Mutating a minibinder against the chemotaxis protein CheW

The surface covered by the binder lay mostly on the β-strands of the target, the chemotaxis protein CheW from Piscirickettsiaceae, and took in nearby loops and a short stretch of helix. It mixed valines and isoleucines with charged side chains. The binder was a 66-residue minibinder with helices flanking a small sheet. All structures and binding outcomes described here were computational estimates, and none was measured.

Target sequence: MMNQISSIRMSENDDEGFSSVTVRCVLFQLDSEVYGINVKKVREVLRVGQIREVPGASRNVIGVINVRGVIVTVVDGRGVYNLPAKKTDDDSRIVIIEIDDDTSVGLMVDRVIEVKDIPESCVDLMAENREGRSAYIQGVAHYQDNVIVLVDTDVMFSNAR

Starting binder sequence: ELRELRELAQPLFERYLERYGEEDAEFEVFRFDGRFYLMLRNSNGEIIDFLRIKDPDDAREFFERR

Modelled complex:
Amino acid sequence: MMNQISSIRMSENDDEGFSSVTVRCVLFQLDSEVYGINVKKVREVLRVGQIREVPGASRNVIGVINVRGVIVTVVDGRGVYNLPAKKTDDDSRIVIIEIDDDTSVGLMVDRVIEVKDIPESCVDLMAENREGRSAYIQGVAHYQDNVIVLVDTDVMFSNAR
Amino acid sequence: ELRELRELAQPLFERYLERYGEEDAEFEVFRFDGRFYLMLRNSNGEIIDFLRIKDPDDAREFFERR
């Protein structure tokens, strides 16, 4: 149990002493569902600004943005998961995801929730050769009465280049 | 080191608050798997901004860019 004495000071954000059997994820929301992505894959979360549209881009590509001199393709998260479209608002964010050492892709999401440590014992991986359309899903976690869809970034953005 | 990053970020965060007059934001730094991270959270605890830190200039840019 953590006691908060001051809301502007942080006493413990160190991974020291915690079990190595957890996965630290950035949680975000698309529609009514919560998604998680391994924090190691996240470079940055940005507010949605101007996005330059790219004529002829594939269906889920919104456009490109300039992130400190690097052009990053932005993909519509709702489109990737076949969810109803939604106009961006003040809660919308772009999650900058590392695909490899030199390549990042932006995923537009409804909002970013928190960074959470999820016990591996709560994770059901889809490495059982489940056939179908959910190749973008690494697994599902059931934790604290929440269902968290764990994203497989390597598969999701294989054609984003 | 995490303590050094927090000490660097604290005055940058305080100047950020003065510029925007916001009393509800908090910043948080943590180390995970050999990497350092910095994020801003609103009064509801939700993430406003987030950045993986590779060097001290990243922290400076994080607050000055915002």

Every mutation was made in the binder. Each trial was built on the running best, initially the starting design, and compared with it.

Trial 1. Glu26Arg, Phe30Ile, Phe32Lys and Ile47Leu were made together. Phe32 had rested against the target's Arg24, Val39 and Lys40, and Ile47 against its Val112, Ile113 and Glu114, with a backbone hydrogen bond to Ile113. Phe30 had grazed target Arg24 and Val115, while Glu26 had no lasting contact. This variant was predicted to bind more loosely and was dropped. It could not be placed reliably on the target. A lysine between the target's arginine and lysine may have been repelled, but no single mutation could be blamed.

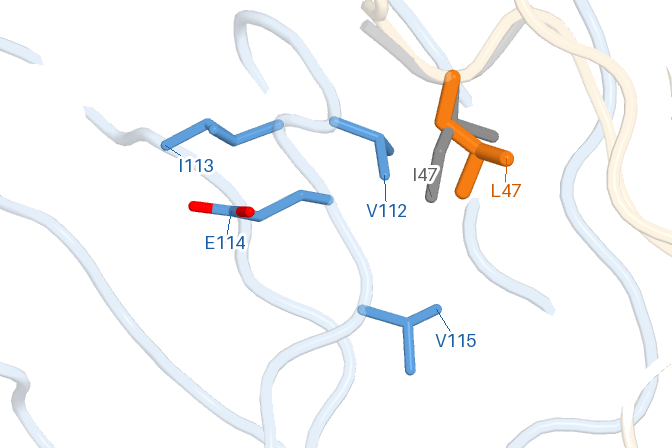
Ile47Leu near target Val112, Ile113, Glu114 and Val115, with the variant overlaid on the earlier pose, the old side chain gray, the new one orange and target residues blue. In every panel, a dashed line is a polar contact in that particular model; the discussion ignores those that don't recur across predictions.

Trial 2. The mutations were Phe27Thr, Phe30Met, Phe32Glu and Met39Gln. Phe30 and Phe32 had the contacts just described, Met39 had leaned on target Val115, and Phe27 had no regular partner. Once these were introduced, the design became a weaker binder in the prediction, and the starting design stayed. No dependable binding position emerged. Stripping away so much nonpolar surface plausibly harmed the interface, the binder's own fold, or both.

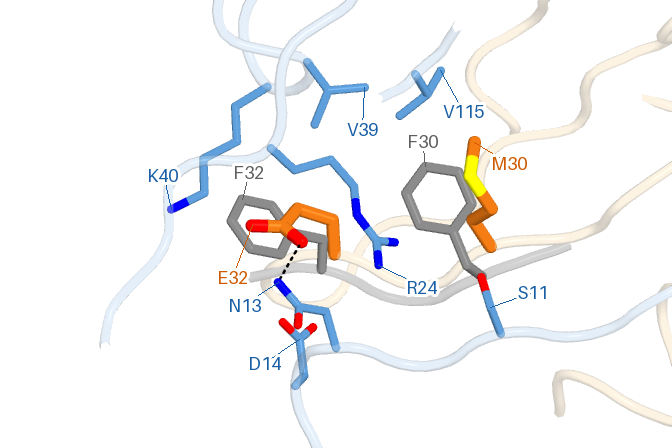
Phe32Glu and Phe30Met, with target residues including Arg24, Val39, Lys40 and Val115.

Trial 3. Arg52His changed a residue in the binder's third strand. The arginine had formed a salt bridge with target Glu98 and hydrogen-bonded to the backbones of Lys40 and Arg43, while lying against Arg43's like charge. Per the model, the mutation probably left affinity about the same, and it was not kept. His52 retained the packing and backbone pairing with Arg43 and made a further hydrogen bond to it. The links to Glu98 and Lys40 disappeared, as did the contact of binder Phe50 with target Glu44. Relief from charge repulsion may have offset those losses.

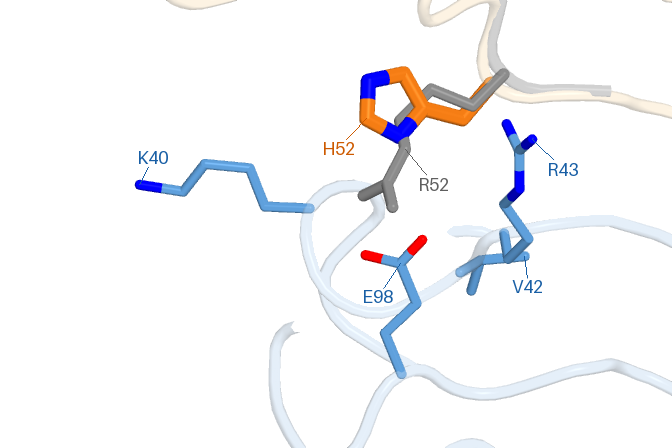
Arg52His beside target Lys40, Val42, Arg43 and Glu98.

Trial 4. Glu46Asp shortened a loop side chain that had formed a salt bridge with target Arg111. The mutant showed enhanced predicted binding and became the running best. Asp46 kept the salt bridge, while binder Ile47 lost its backbone bond to target Ile113 and Phe50 lost contact with target Val39. A shorter acid has less flexibility to give up on binding, which may have helped, but the contacts alone did not explain the gain.

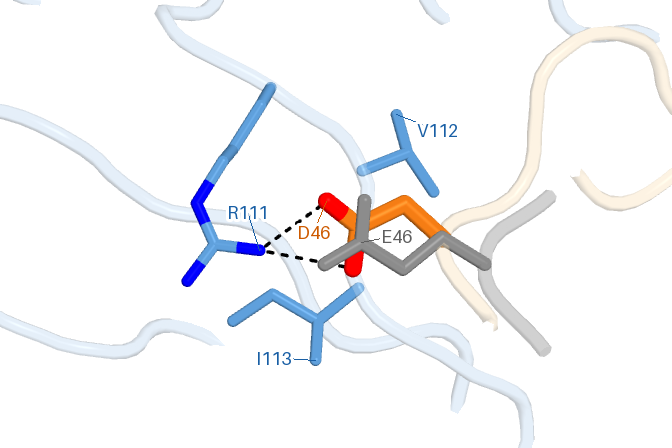
Glu46Asp beside target Arg111, Val112 and Ile113.

Trial 5. Glu22Ala, Ile47Tyr, Asp49Ala and Arg66Phe came next. Glu22 and Asp49 had each formed a salt bridge with the target's Arg47. The binder's Ile47 had covered target Val112 to Glu114, its backbone now paired with Val112. Arg66 had bonded to target Glu44 and the backbone of Val45. This combination was predicted to bind far more loosely and was discarded. Its position on the target was uncertain. Lost charge pairs and a bulky ring at position 47 were both possible causes.

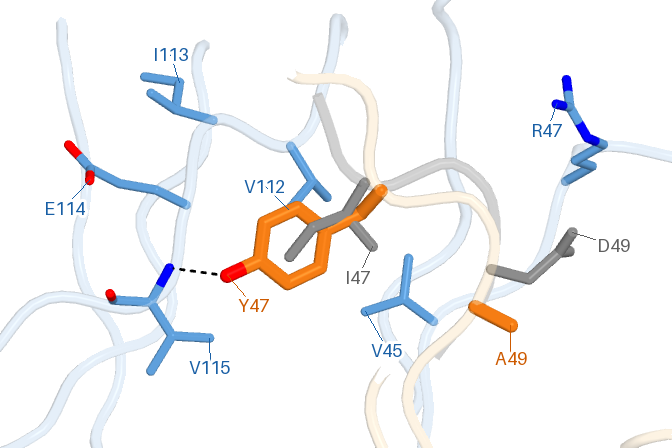
Ile47Tyr and Asp49Ala, with target Val45, Arg47 and Val112 to Val115.

Trial 6. Arg6Val, Asp33Phe, Asp46Glu and Arg52Glu were combined. Arg6 had only brushed target Ile8 and Met10, whereas Asp33, Asp46 and Arg52 had formed salt bridges with target Lys40, Arg111 and Glu98, respectively. With these mutations, the design became a much weaker binder by prediction and was set aside. No trustworthy complex was obtained. The set reversed the mutation from trial 4, removed the acid facing Lys40 and put an acid where it might repel Glu98, so several penalties may have added up.

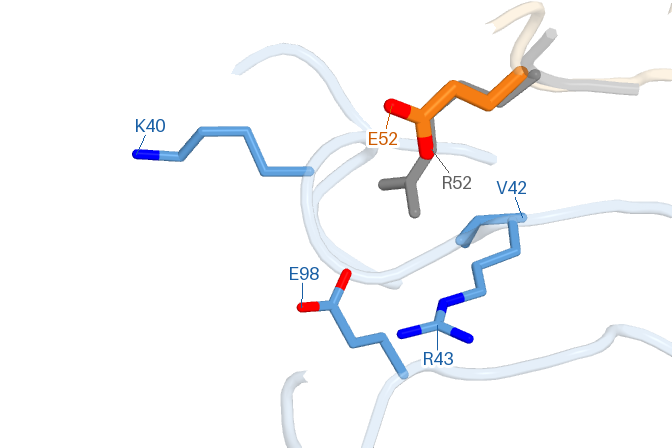
Arg52Glu, with target Lys40, Val42, Arg43 and Glu98.

Trial 7. Arg6Phe alone replaced the first-helix arginine that had skimmed target Ile8 and Met10. According to the model, it probably boosted affinity, and it was carried forward. Phe6 settled against Ile8, and binder Phe50 gained contact with target Val26. This nonpolar patch near the target's N-terminus presumably suited a hydrophobic side chain better than a charged one.

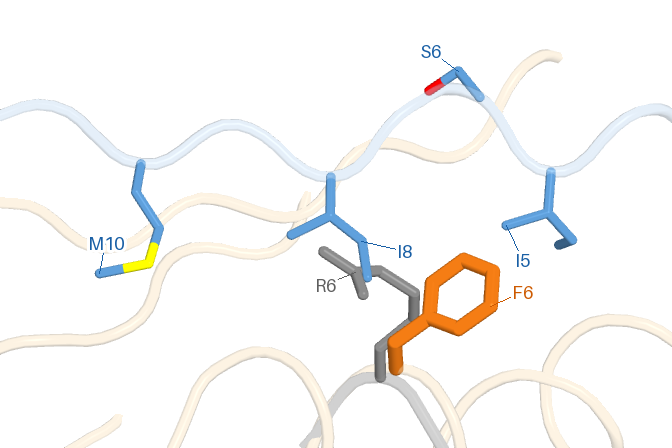
Arg6Phe near target Ile5, Ser6, Ile8 and Met10.

Trial 8. The mutations were Glu22Gln, Val29Asp, Phe32Gln and Glu61Tyr. Val29 had lain against target Ile8 and paired with the backbone of Arg9. Phe32 had covered target Arg24, Val39 and Lys40, Glu61 had formed a salt bridge with target Arg68, and Glu22 now lacked a steady partner. The mutant's predicted binding was greatly diminished, and it was dropped. Asp29 bonded to target Ser11 instead, Gln32 made only glancing contacts, and Gln22 brushed the target's N-terminus. Tyr61 lay against target Glu44 and Arg68, hydrogen-bonding to the former. Binder Phe30 gained packing, but Arg66 lost its salt bridge to Glu44, and Asp33 and Arg65 lost packing. The gains apparently could not make up for the lost strand pairing, aromatic cover and charge pairs.

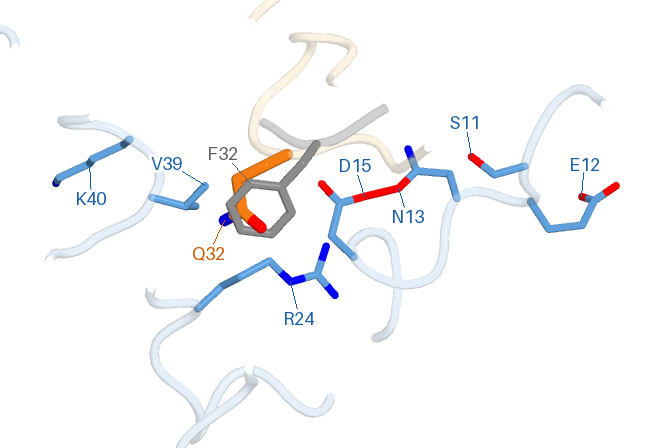
Phe32Gln, with target residues including Asp15, Arg24, Val39 and Lys40.

Trial 9. Phe27Tyr and Arg31Lys were conservative mutations in the first strand. Phe27 had rested on target Ile5, and Arg31 had paired with the backbone of target Ser11. This variant was predicted to bind more loosely and was not kept. Tyr27 only skimmed target Ile5 and Ser7 to Arg9. Lys31 kept the Ser11 pairing and added contacts with target Glu12 and Asn13, while binder Glu28 and Arg35 gained contacts with target Arg9 and Lys40, respectively. Looser packing at position 27 may have mattered, but the contacts gave no clear explanation.

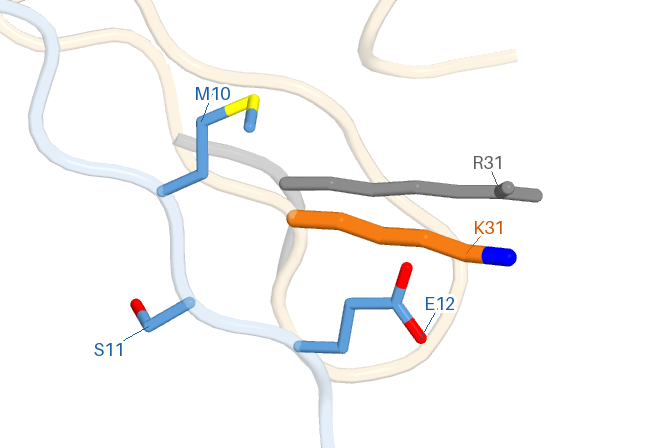
Arg31Lys beside target Met10, Ser11 and Glu12.

Trial 10. Leu2Met, Glu26Tyr, Arg52Phe and Glu61Ala were introduced together. Leu2 had touched target Met10, and Glu26 had no stable contact. Arg52 had engaged target Lys40, Arg43 and Glu98, and Glu61 had paired with target Arg68. The design then became a far weaker binder in the calculation, leaving the running best unchanged. It found no reliable placement. Since histidine had been tolerated at position 52, losing the arginine was probably not the whole reason; the phenyl ring or the loss of Glu61 may have contributed.

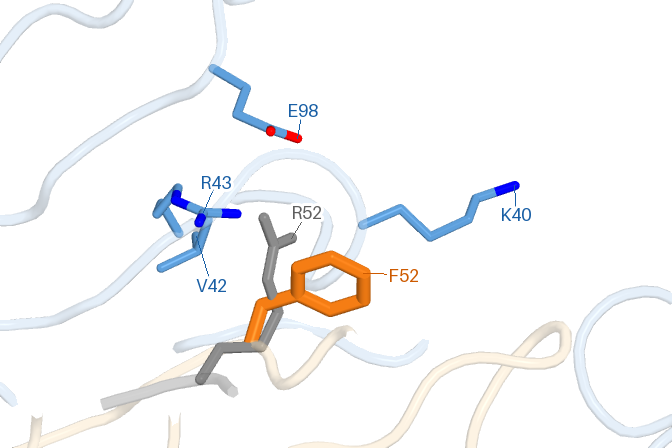
Arg52Phe, with target Lys40, Val42, Arg43 and Glu98.

Trial 11. Glu26Thr accompanied Asp49Met, Phe50Met and Leu51Met in the third strand. Asp49 had formed a salt bridge with target Arg47, and Leu51 had lain on target Glu44. Phe50 had contacted target Val26, Val42, Glu44 and Val45, pairing with the backbone of Val45, while Glu26 remained without a partner. Per the model, the set probably raised affinity, and the whole set was adopted. Met50 kept the backbone pairing and the contacts with Val42 and Val45, Met51 reached target Arg68, Met49 brushed Val45 and Arg47, and Thr26 made no steady contact. Binder Tyr37 gained a hydrogen bond to the backbone of target Val39, although Ile48 and Arg65 lost packing and Arg66 lost its salt bridge. Flexible methionines may have let the strand seat better, but no mutation could be credited individually.

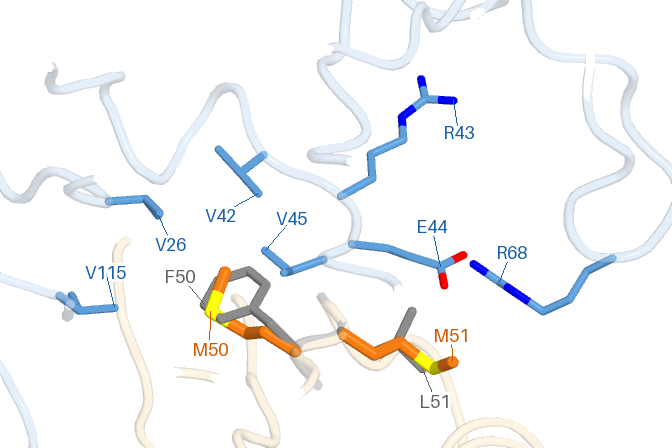
Phe50Met and Leu51Met, with target residues including Val26, Val42, Glu44, Val45 and Arg68.

Trial 12. The mutations were Phe27Ser, Phe32Gln, Tyr37Leu and Asp46Val. Phe32 had covered target Arg24, Val39 and Lys40, and Tyr37 had both touched and hydrogen-bonded to Val39. Asp46 had paired with target Arg111, while Phe27 had no persistent contact in this design. The mutant's computed binding was sharply diminished, and it was discarded. No credible binding arrangement was found. Losing the rings around Val39 together with the Arg111 salt bridge was a plausible cause.

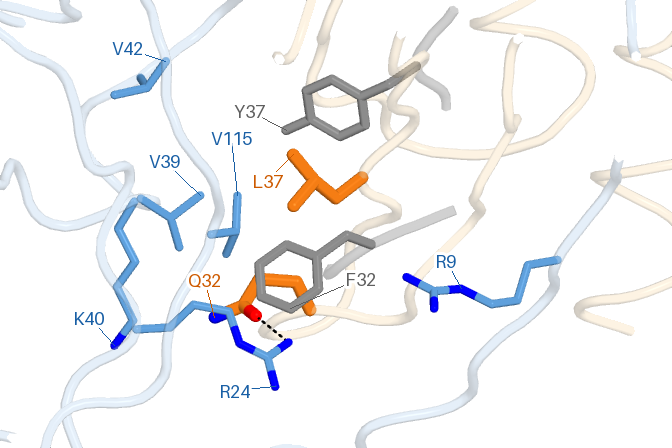
Phe32Gln and Tyr37Leu, with target residues including Arg24, Val39, Lys40 and Val42.

Trial 13. Arg66Glu reversed the charge of the binder's last side chain, which now lay near the like-charged target Arg47. The variant was predicted to bind more loosely, so Arg66 stayed. Glu66 found no lasting partner on the target. Removing an apparent repulsion had not produced a salt bridge, and the contacts did not account for the decline.

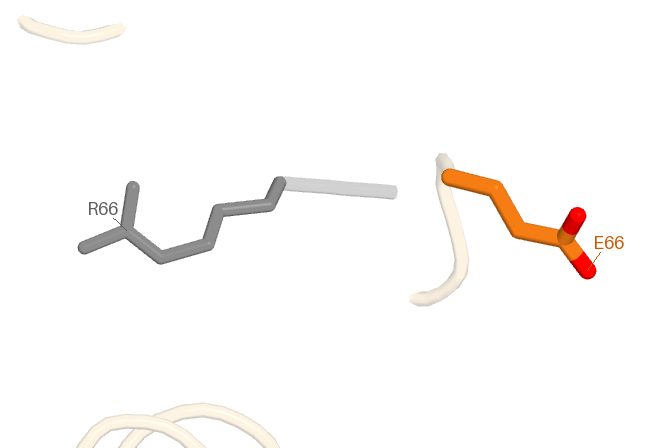
Arg66Glu, with the old binder overlaid on the new pose and no target residue near enough to be drawn.

Trial 14. Leu2Thr replaced a first-helix leucine that was only grazing target Ile8. Once it was introduced, the design was predicted to be neither an appreciably tighter nor a weaker binder, and Leu2 was retained. The binder shifted on the target, with Thr2 lightly touching target Met10. Such marginal contacts probably contributed little with either side chain.

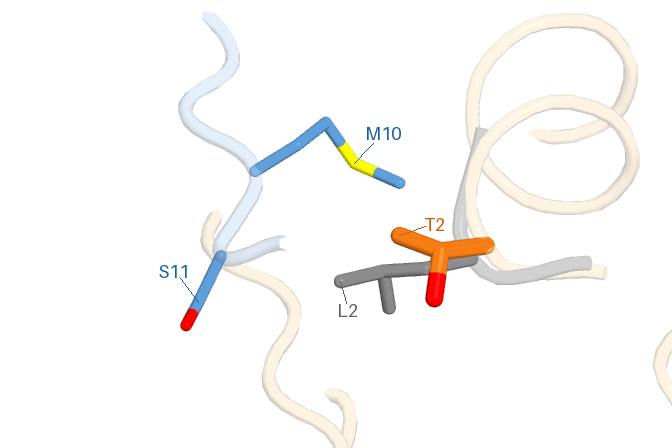
Leu2Thr near target Met10 and Ser11, with the old binder overlaid on the new pose.

Trial 15. Ile47Val trimmed the loop residue that had covered target Val112, Ile113 and Glu114 and paired with the backbone of Val112. In the model, this probably made little difference to affinity, and it was not adopted. Val47 lost the Ile113 contact but kept the others, suggesting that the backbone bond and a β-branched nonpolar side chain were enough here.

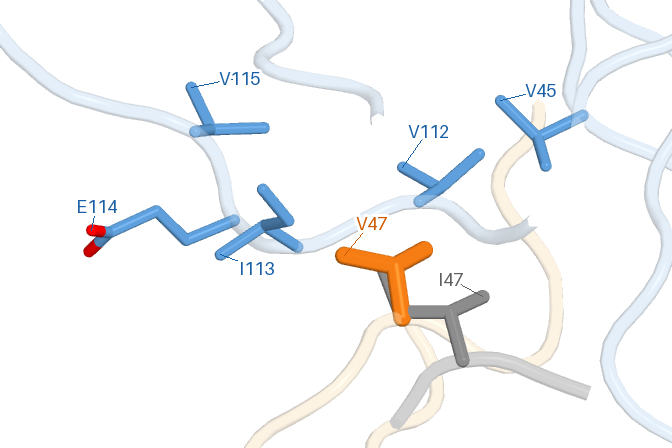
Ile47Val beside target Val45 and Val112 to Val115.

Trial 16. Phe6Ile and Arg41Lys were made together. By this stage Phe6 had no consistent target contact, and Arg41 only brushed target Glu114. The mutant showed enhanced predicted binding and became the running best. Ile6 nestled against target Ile8 and Met10, whereas Lys41 made no steady contact. Binder Ile48 gained packing with target Arg47, and Met50 exchanged target Val42 for Val26. Renewed hydrophobic contact at position 6 was the likelier reason, though neither mutation was tested alone.

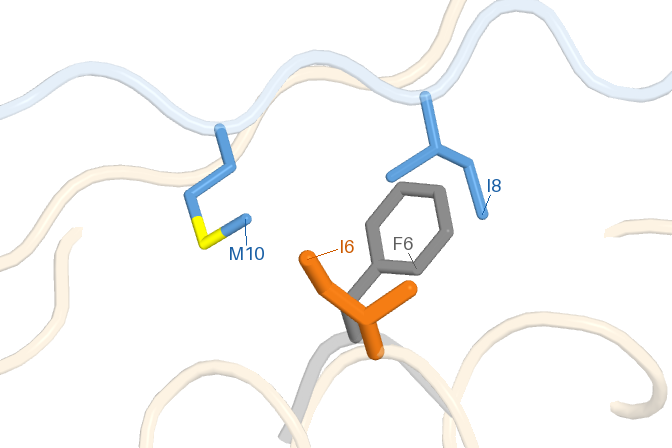
Phe6Ile near target Ile8 and Met10, with the old binder overlaid on the new pose.

The design from trial 16 was the overall best, with a confidently modelled interface and far better predicted binding than the start. Its net mutations were Arg6Ile, Glu26Thr, Arg41Lys, Glu46Asp, Asp49Met, Phe50Met and Leu51Met.

Final binder sequence: ELRELIELAQPLFERYLERYGEEDATFEVFRFDGRFYLMLKNSNGDIIMMMRIKDPDDAREFFERR

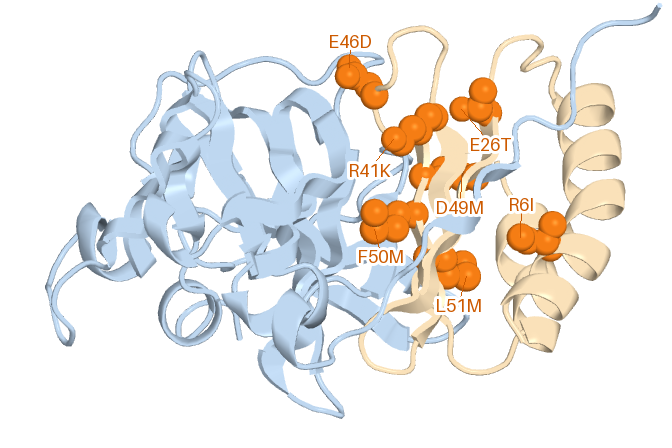
The whole final complex, with the target pale blue, the binder pale orange and side chains that differ from the start as orange spheres.

For this target, the predictions favored a binder that paired backbones along exposed strands: binder Phe27 and Val29 with target Ser7 and Arg9, Ile47 with Val112, Met50 with Val45, and Arg52 with Arg43. Around that framework, they favored a hydrophobic residue at binder position 6 for target Ile8 and Met10, isoleucine or valine at 47, and methionines at 49 to 51, tested only as a group. Aromatic rings at binder 30, 32 and 37 covered the patch of target Arg24, Val39, Lys40 and Val115. Binder acids met the target's basic residues, notably Asp46 with Arg111, where aspartate was preferred to glutamate, along with Asp33 with Lys40 and Glu61 with Arg68. Position 52 accepted arginine or histidine.

The predictions argued against glutamate at binder position 66, and against removing several salt bridges or nonpolar contacts at once. Every variant with a polar or charged replacement for Phe32 also fared worse, although each carried other mutations, so that warning remained an inference.